Biochemist: A tyrosine on a loop near the chain's end is the only aromatic residue in this otherwise helical site. The target is an ANTAR domain-containing protein from Ancylobacter, and the binder is a 94-residue minibinder.

The target reads: MREHDEIVDAMAISLAQSTCDLADEREVALLLLSAGYDEREIADHRRQAVRLAAASRRTDSICAGLSGGAYG

The starting binder reads: SPPTFSEVVADTLRRVEKLKREGKATRKSVRKLKKTFISRVMPIAAAAARKVRLRLFYEGKSDEEIDAGARAKHESVMAPALDEWDEFLAILAN

This is the structural model for those sequences.
């Protein structure tokens, strides 16, 4: 795993674990600043981090929906 | 550390054999055991699905491909688990 991937992963974890509206660029930027990322890191990695966070939320939603009794 | 799929299956088999041996296999106790078994396998399936999501994301796959892959991986764990449950039911029936 490259250092770029590590930064993207960490940002995505912070975003996915929050209630942040991933479509709200200002809210995303403020959350990442508060988590300790600087403006350059956010500019370089924010887009991928948001996409991964969204995928994480969808995967978690899929898994949670199946636990709702699908396996009887 | 969390149990492996094999460990969950082996542990559930021991519980199945105990219910049979003690004559305590009722509709209620068997249903409860199934719920417990499924609840222990689901986190394993979820963890596997999350790993596929991560791999496909860094391979540059589309969101649709990532979601489909995660769902397929989840089922690839759960389907064998349901097969094991059918085997447990066969043991209780004999």
């Amino acid at each position: 795993m490259r250092e770029h991937d590590e930064i993207v992963d960490a940002m995505a974890i912070s975003l996915a674990q929050s209630t942040c509206d991933l479509a709200d660029e200002r809210e995303v930027a403020l959350l990442l600043l508060s988590a300790g990322y600087d403006e350059r890191e956010i500019a370089d990695h924010r887009r991928q981090a948001v996409r991964l966070a969204a995928a994480s939320r969808r995967t978690d939603s899929i898994c949670a929906g199946l636990s709702g009794g699908a396996y009887g | 550390s969390p149990p492996t799929f094999s460990e969950v299956v082996a542990d559930t088999l021991r519980r199945v054999e105990k219910l049979k041996r003690e004559g305590k296999a009722t509709r209620k106790s068997v249903r409860k055991l199934k719920k417990t078994f499924i609840s222990r396998v689901m986190p394993i399936a979820a963890a596997a699905a999350r790993k596929v999501r991560l791999r496909l994301f860094y391979e540059g796959k589309s969101d649709e491909e990532i979601d489909a892959g995660a769902r397929a991986k989840h089922e690839s764990v759960m389907a064998p688990a349901l097969d094991e449950w059918d085997e447990f039911l066969a043991i209780l029936a004999n």

Structural biologist: Every structure and binding effect here is a computed guess, presumably sensible, rather than a measurement.

Biochemist: What comes of changing the binder's phenylalanine 57 to leucine and lysine 61 to aspartate?

Structural biologist: Phe57, on helix 2, rests against target Gln48, Arg51 and Leu52, while loop residue Lys61 hydrogen-bonds through its backbone to that arginine. Computed binding goes down sharply from the start. No reliable binding pose emerges, and the two effects cannot be separated.

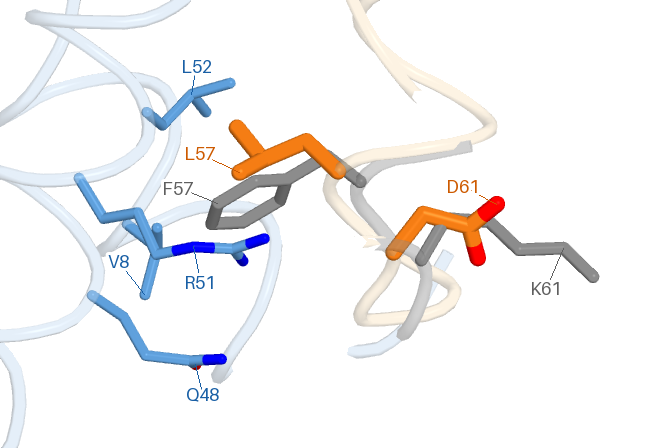
Phenylalanine 57 to leucine and lysine 61 to aspartate, overlaid on the earlier pose, with old side chains gray, new ones orange, and target Gln48, Arg51 and Leu52 blue. Throughout, dashed lines are the polar contacts of just the one model drawn; some don't hold up in repeat predictions, and the text doesn't count them.

Biochemist: And methionine 42 to tyrosine with lysine 61 to tryptophan?

Structural biologist: Met42, on helix 2, touches target Leu66, Ser67 and Tyr71, the loop tyrosine; Lys61 has its backbone bond to target Arg51. This design ranks far worse than the start. Its placement is uncertain, perhaps because one or both rings are too bulky.

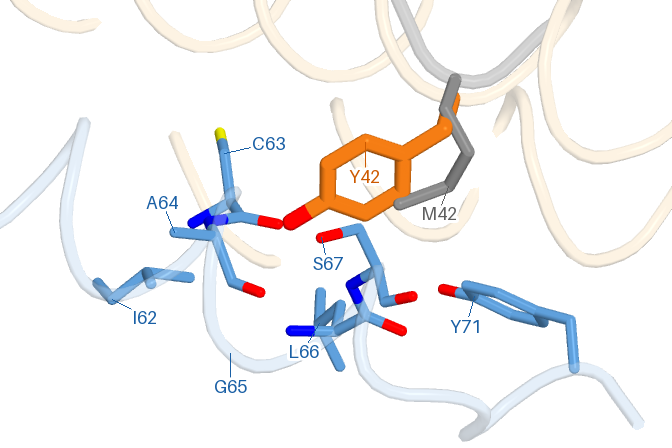
Methionine 42 to tyrosine, overlaid on the earlier pose, beside target Leu66, Ser67 and Tyr71.

Biochemist: What about aspartate 83 to arginine?

Structural biologist: Asp83, on helix 3, makes no lasting contact with the target. The result is a large predicted loss, with no dependable pose. The contacts do not explain it.

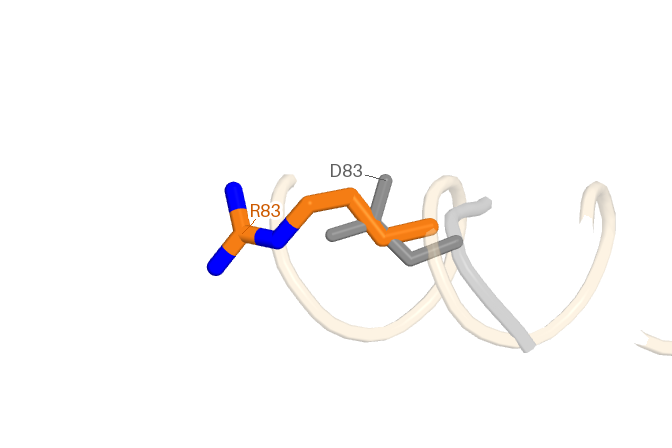
Aspartate 83 to arginine, with no target residue near enough to draw.

Biochemist: Suppose we change alanine 49 and isoleucine 66 to phenylalanine?

Structural biologist: Ala49, on helix 2, grazes target Thr59 and Cys63, and Ile66, on helix 3, grazes target Arg51 and Ala55. The pair is predicted to be strongly deleterious. The binder finds no clear seat, so at least one position may lack room for a ring.

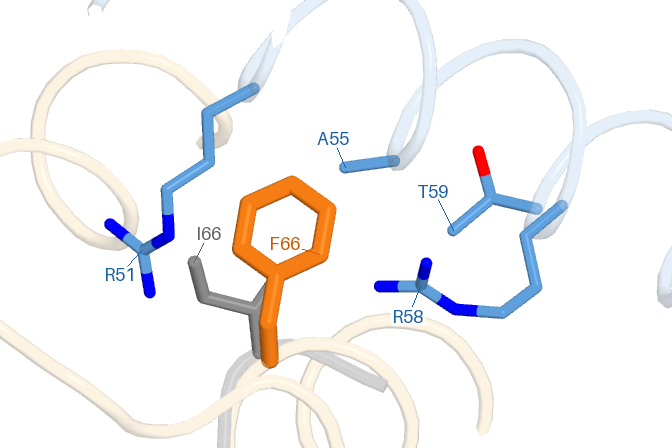
Isoleucine 66 to phenylalanine, near target Arg51, Ala55, Arg58 and Thr59.

Biochemist: How does aspartate 67 to phenylalanine fare?

Structural biologist: Asp67, on helix 3, lies against target Arg58 and forms a salt bridge with it. Computed binding goes far down, leaving no trustworthy pose. Losing the charge pair is a likely cause, though added bulk could contribute.

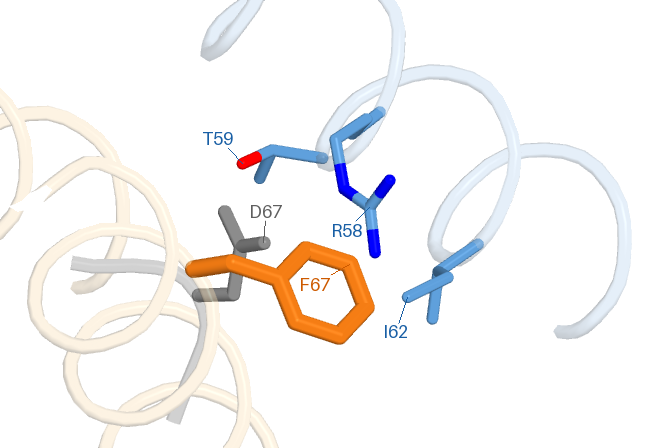
Aspartate 67 to phenylalanine, near target Arg58, Thr59 and Ile62.

Biochemist: And phenylalanine 57 to alanine with aspartate 67 to valine?

Structural biologist: These replace the ring against target Gln48, Arg51 and Leu52 and the acid paired with target Arg58. The design ranks far worse and cannot be placed with confidence. Either removal might be responsible, and the start remains the running best.

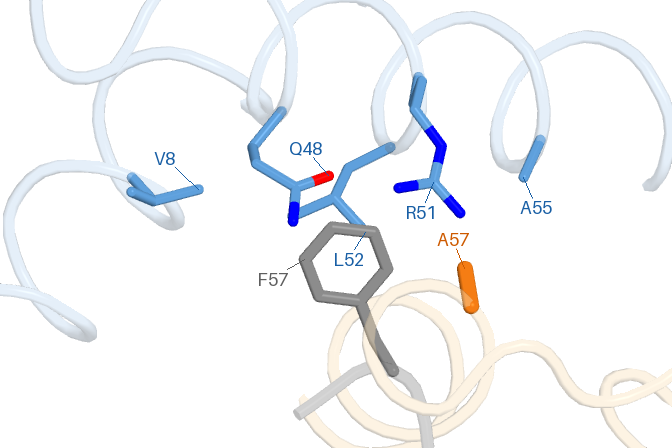
Phenylalanine 57 to alanine, near target Gln48, Arg51 and Leu52.

Biochemist: What does alanine 70 to valine do?

Structural biologist: Ala70, on helix 3, only just reaches target Thr59. This mutation brings a large predicted gain and becomes the running best. Val70 nestles against target Thr59 and Ile62, and binder Asp67 now meets that isoleucine too. The small branched side chain probably fills a gap, burying nonpolar surface without crowding.

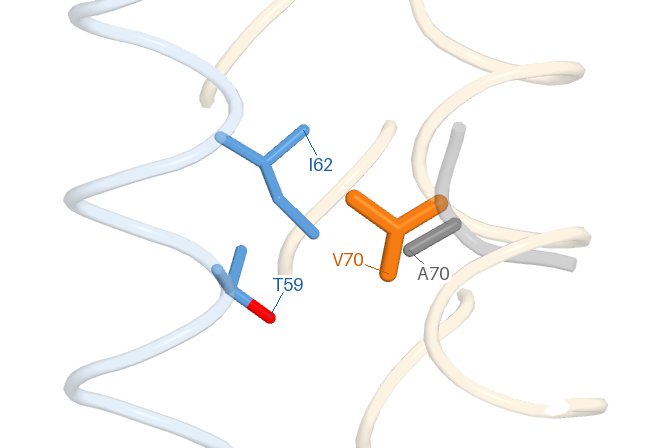
Alanine 70 to valine, near target Thr59 and Ile62.

Biochemist: With Val70 carried forward, what about phenylalanine 57 to tryptophan?

Structural biologist: Phe57 still sits against target Gln48, Arg51 and Leu52. Computed binding goes down steeply from the running best, and no convincing pose remains. Being aromatic is apparently not enough, since the larger double ring may not fit this patch.

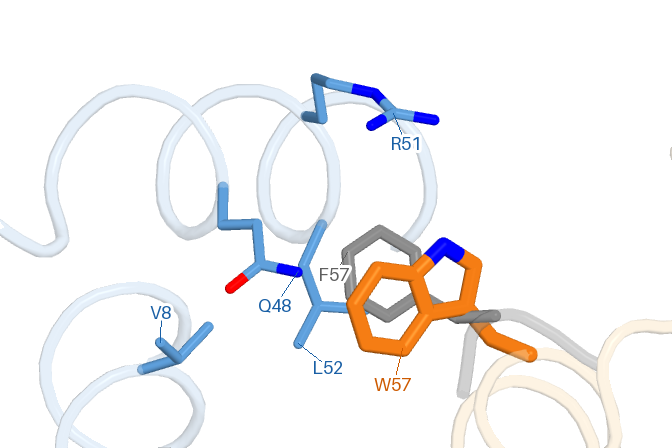
Phenylalanine 57 to tryptophan, near target Val8, Gln48, Arg51 and Leu52.

Biochemist: And tyrosine 58 to arginine with lysine 61 to alanine?

Structural biologist: Binder Tyr58, on helix 2, leans on target Asp5 and Asp9, hydrogen-bonding to Asp9 and to the backbone of Asp5. Lys61 makes its backbone bond to target Arg51. The pair is predicted to be neutral and is not kept. The new arginine forms a salt bridge with target Asp9, plausibly offsetting the tyrosine's lost contacts, while Ala61 merely brushes target Arg51.

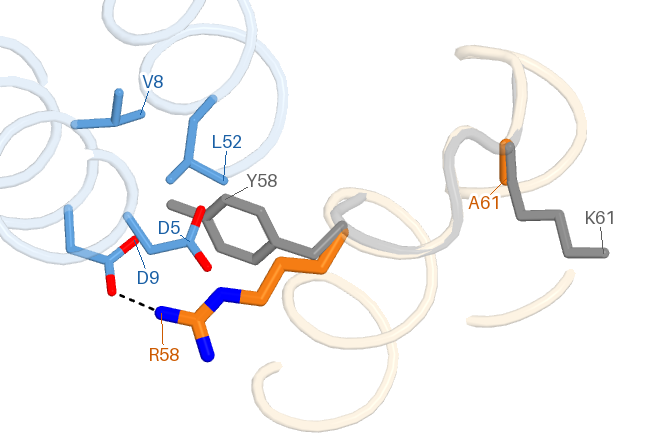
Tyrosine 58 to arginine and lysine 61 to alanine, with target Asp5, Val8, Asp9 and Leu52.

Biochemist: What about tyrosine 58 to alanine?

Structural biologist: Tyr58 again starts out against target Asp5 and Asp9. Here the predicted loss is large. Ala58 holds no steady contact, and binder Leu54 loses touch with target Leu52. The position seems to need a long side chain able to bond to the acidic patch.

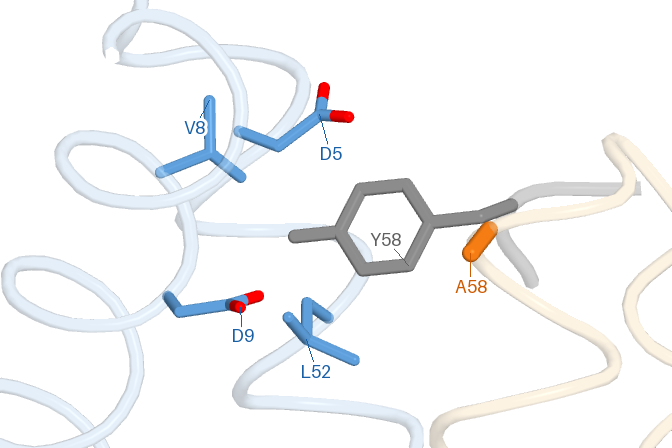
Tyrosine 58 to alanine, with target Asp5, Val8, Asp9 and Leu52.

Biochemist: How about phenylalanine 57 to alanine with aspartate 63 to proline?

Structural biologist: Phe57 covers the patch around target Leu52, and Asp63, on helix 3, forms salt bridges with target Arg51 and Arg58. The design ranks far worse, with no settled pose. The missing ring, the missing charge or proline's constrained backbone could each matter.

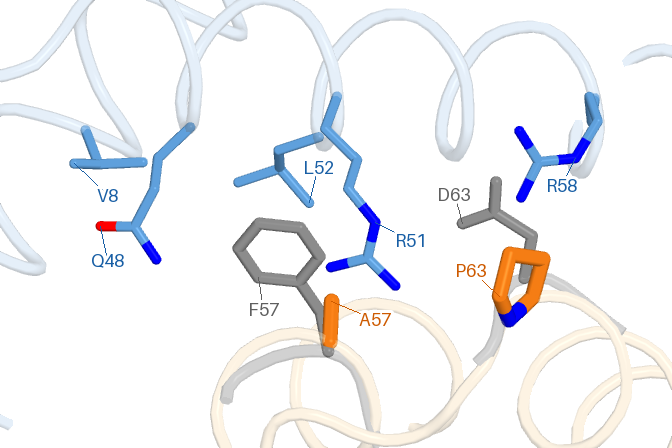
Phenylalanine 57 to alanine and aspartate 63 to proline, overlaid on the earlier pose, with target Arg51, Leu52 and Arg58.

Biochemist: What happens with arginine 71 to glutamate?

Structural biologist: Binder Arg71, on helix 3, lies against target Ile62. Computed binding goes down. Glu71 only skims target Ile62 and Leu66, suggesting that arginine's longer chain covers this nonpolar surface better.

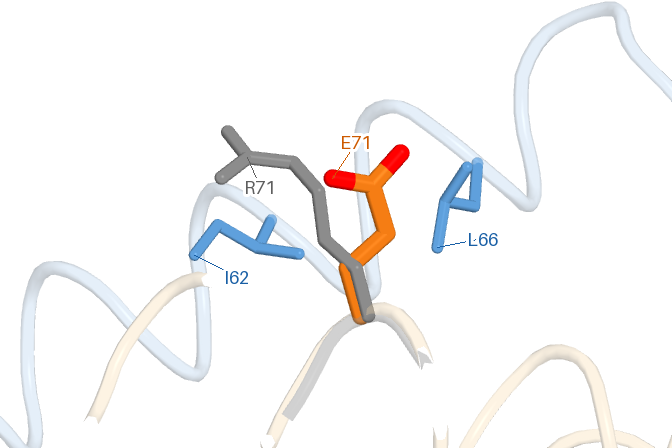
Arginine 71 to glutamate, near target Ile62 and Leu66.

Biochemist: And phenylalanine 57 to leucine with leucine 82 to proline?

Structural biologist: Phe57 meets target Gln48, Arg51 and Leu52, while Leu82, on helix 3, touches target Tyr71. Together the mutations are predicted to be highly deleterious, and the pose becomes unreliable. Proline may disrupt the helix, and leucine may replace the ring poorly, but neither is isolated.

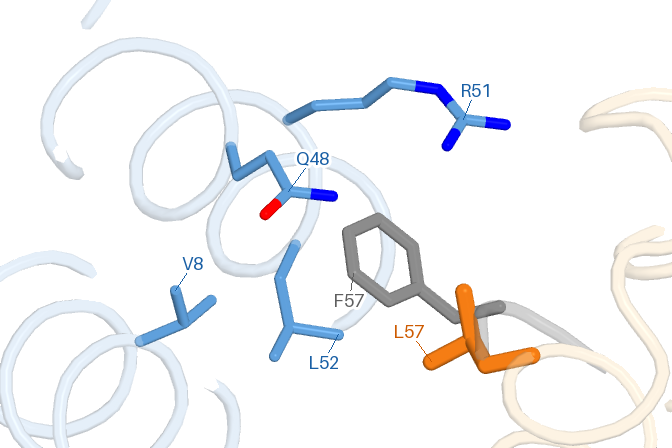
Phenylalanine 57 to leucine, overlaid on the earlier pose, near target Gln48, Arg51 and Leu52.

Biochemist: What about arginine 53 to methionine with histidine 74 to phenylalanine?

Structural biologist: Arg53, on helix 2, contacts target Ala55 and Ser56, hydrogen-bonding to the serine. His74, on helix 3, sits among target Cys63, Leu66 and Tyr71. The design ranks better and becomes the running best. Met53 keeps both neighbors and adds target Leu52, while binder Arg50 takes over the serine bond. Phe74 keeps the histidine's partners, whose largely nonpolar surface may prefer a less polar ring. This design alone cannot divide the credit.

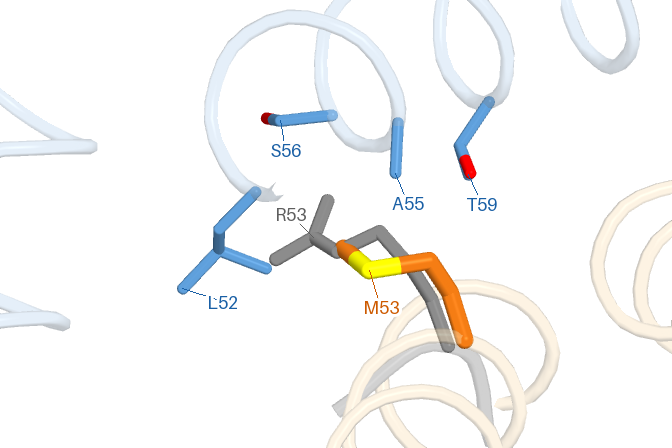
Arginine 53 to methionine, near target Leu52, Ala55, Ser56 and Thr59.

Biochemist: Starting from Met53, Val70 and Phe74, what do methionine 53 to arginine and lysine 73 to arginine do?

Structural biologist: Met53 spans target Leu52, Ala55 and Ser56; Lys73, on helix 3, has no stable target contact. Computed binding is about unchanged, so the running best stands. Arg53 reclaims the bond to target Ser56 from binder Arg50, and Arg73 finds no steady partner. This points to Phe74 as the likelier source of the earlier gain, although the second mutation leaves some doubt.

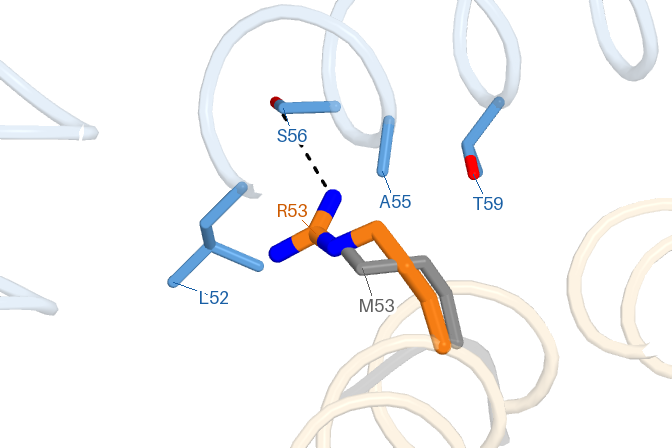
Methionine 53 to arginine, near target Leu52, Ala55, Ser56 and Thr59.

Biochemist: And methionine 42 to isoleucine with methionine 53 to glutamine?

Structural biologist: In the running best, Met42 touches target Ser67, and Met53 touches target Leu52, Ala55 and Ser56. The design ranks about the same and is set aside. Ile42 keeps the contact with target Ser67. Gln53 gives up target Leu52 but hydrogen-bonds to target Ser56 and Thr59, while binder Arg50 shifts to that serine's backbone and meets the threonine. Polar bonds may make up for lost packing.

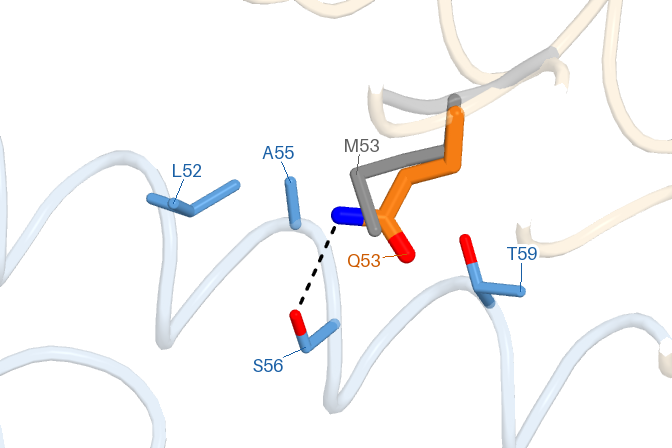
Methionine 53 to glutamine, near target Leu52, Ala55, Ser56 and Thr59.

Biochemist: How does tyrosine 58 to arginine fare with leucine 82 to methionine?

Structural biologist: Tyr58 here contacts target Asp5, Asp9 and Leu52, and Leu82 contacts target Tyr71. The pair is predicted to be neutral and is not carried forward. The arginine keeps the bond to the backbone of target Asp5 and forms a salt bridge with target Asp9, while Met82 still meets target Tyr71. Each seems to preserve its predecessor's main role.

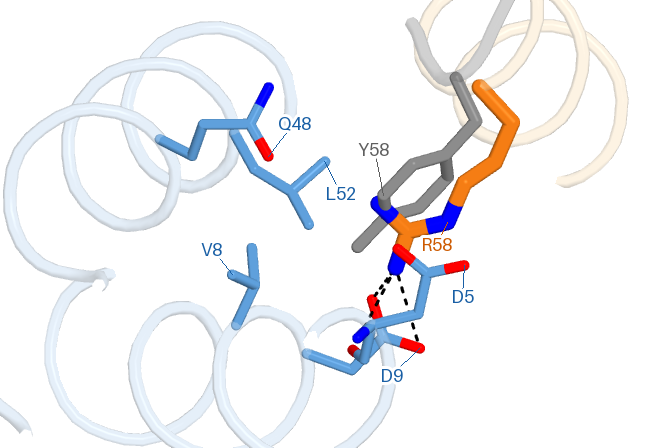
Tyrosine 58 to arginine, near target Asp5, Asp9 and Leu52.

Biochemist: Which design ranks best overall?

Structural biologist: The one carrying alanine 70 to valine, arginine 53 to methionine and histidine 74 to phenylalanine. It ranks far better than the start, and its interface is confidently predicted.

Its sequence is: SPPTFSEVVADTLRRVEKLKREGKATRKSVRKLKKTFISRVMPIAAAAARKVMLRLFYEGKSDEEIDAGVRAKFESVMAPALDEWDEFLAILAN

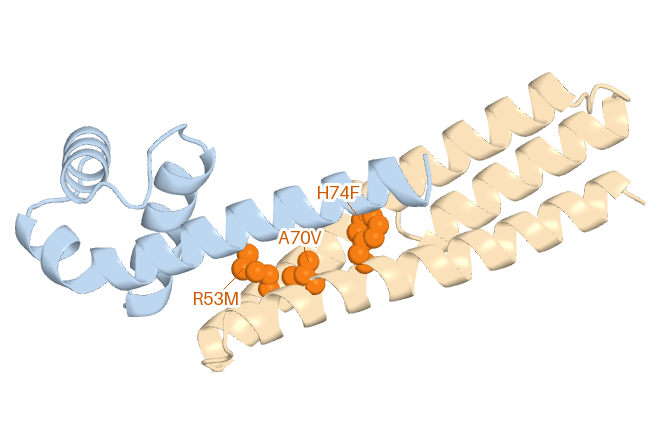
The whole final complex, with the target pale blue, the binder pale orange and side chains that differ from the start as orange spheres.

Biochemist: So what does this target want from a binder?

Structural biologist: The predictions favor snug nonpolar packing from helix 3: valine at 70 against target Thr59 and Ile62, a long side chain like Arg71 over that isoleucine, and probably phenylalanine at 74 against target Cys63, Leu66 and Tyr71. They favor keeping binder Asp67 and probably Asp63 opposite the target's arginines.

On helix 2, they favor phenylalanine at 57, since every design replacing it ranks far worse, though only tryptophan appears alone. Position 58 suits a long hydrogen-bond donor, tyrosine or arginine, facing target Asp5 and Asp9, while 53 accepts methionine, arginine or glutamine.

They argue against trimming 58 to alanine or putting glutamate at 71, tryptophan at 57, phenylalanine at 67 or, for reasons unexplained, arginine at 83. Prolines in helix 3 and large rings at 42, 49, 61 or 66 also look risky, though that evidence comes only from paired mutations.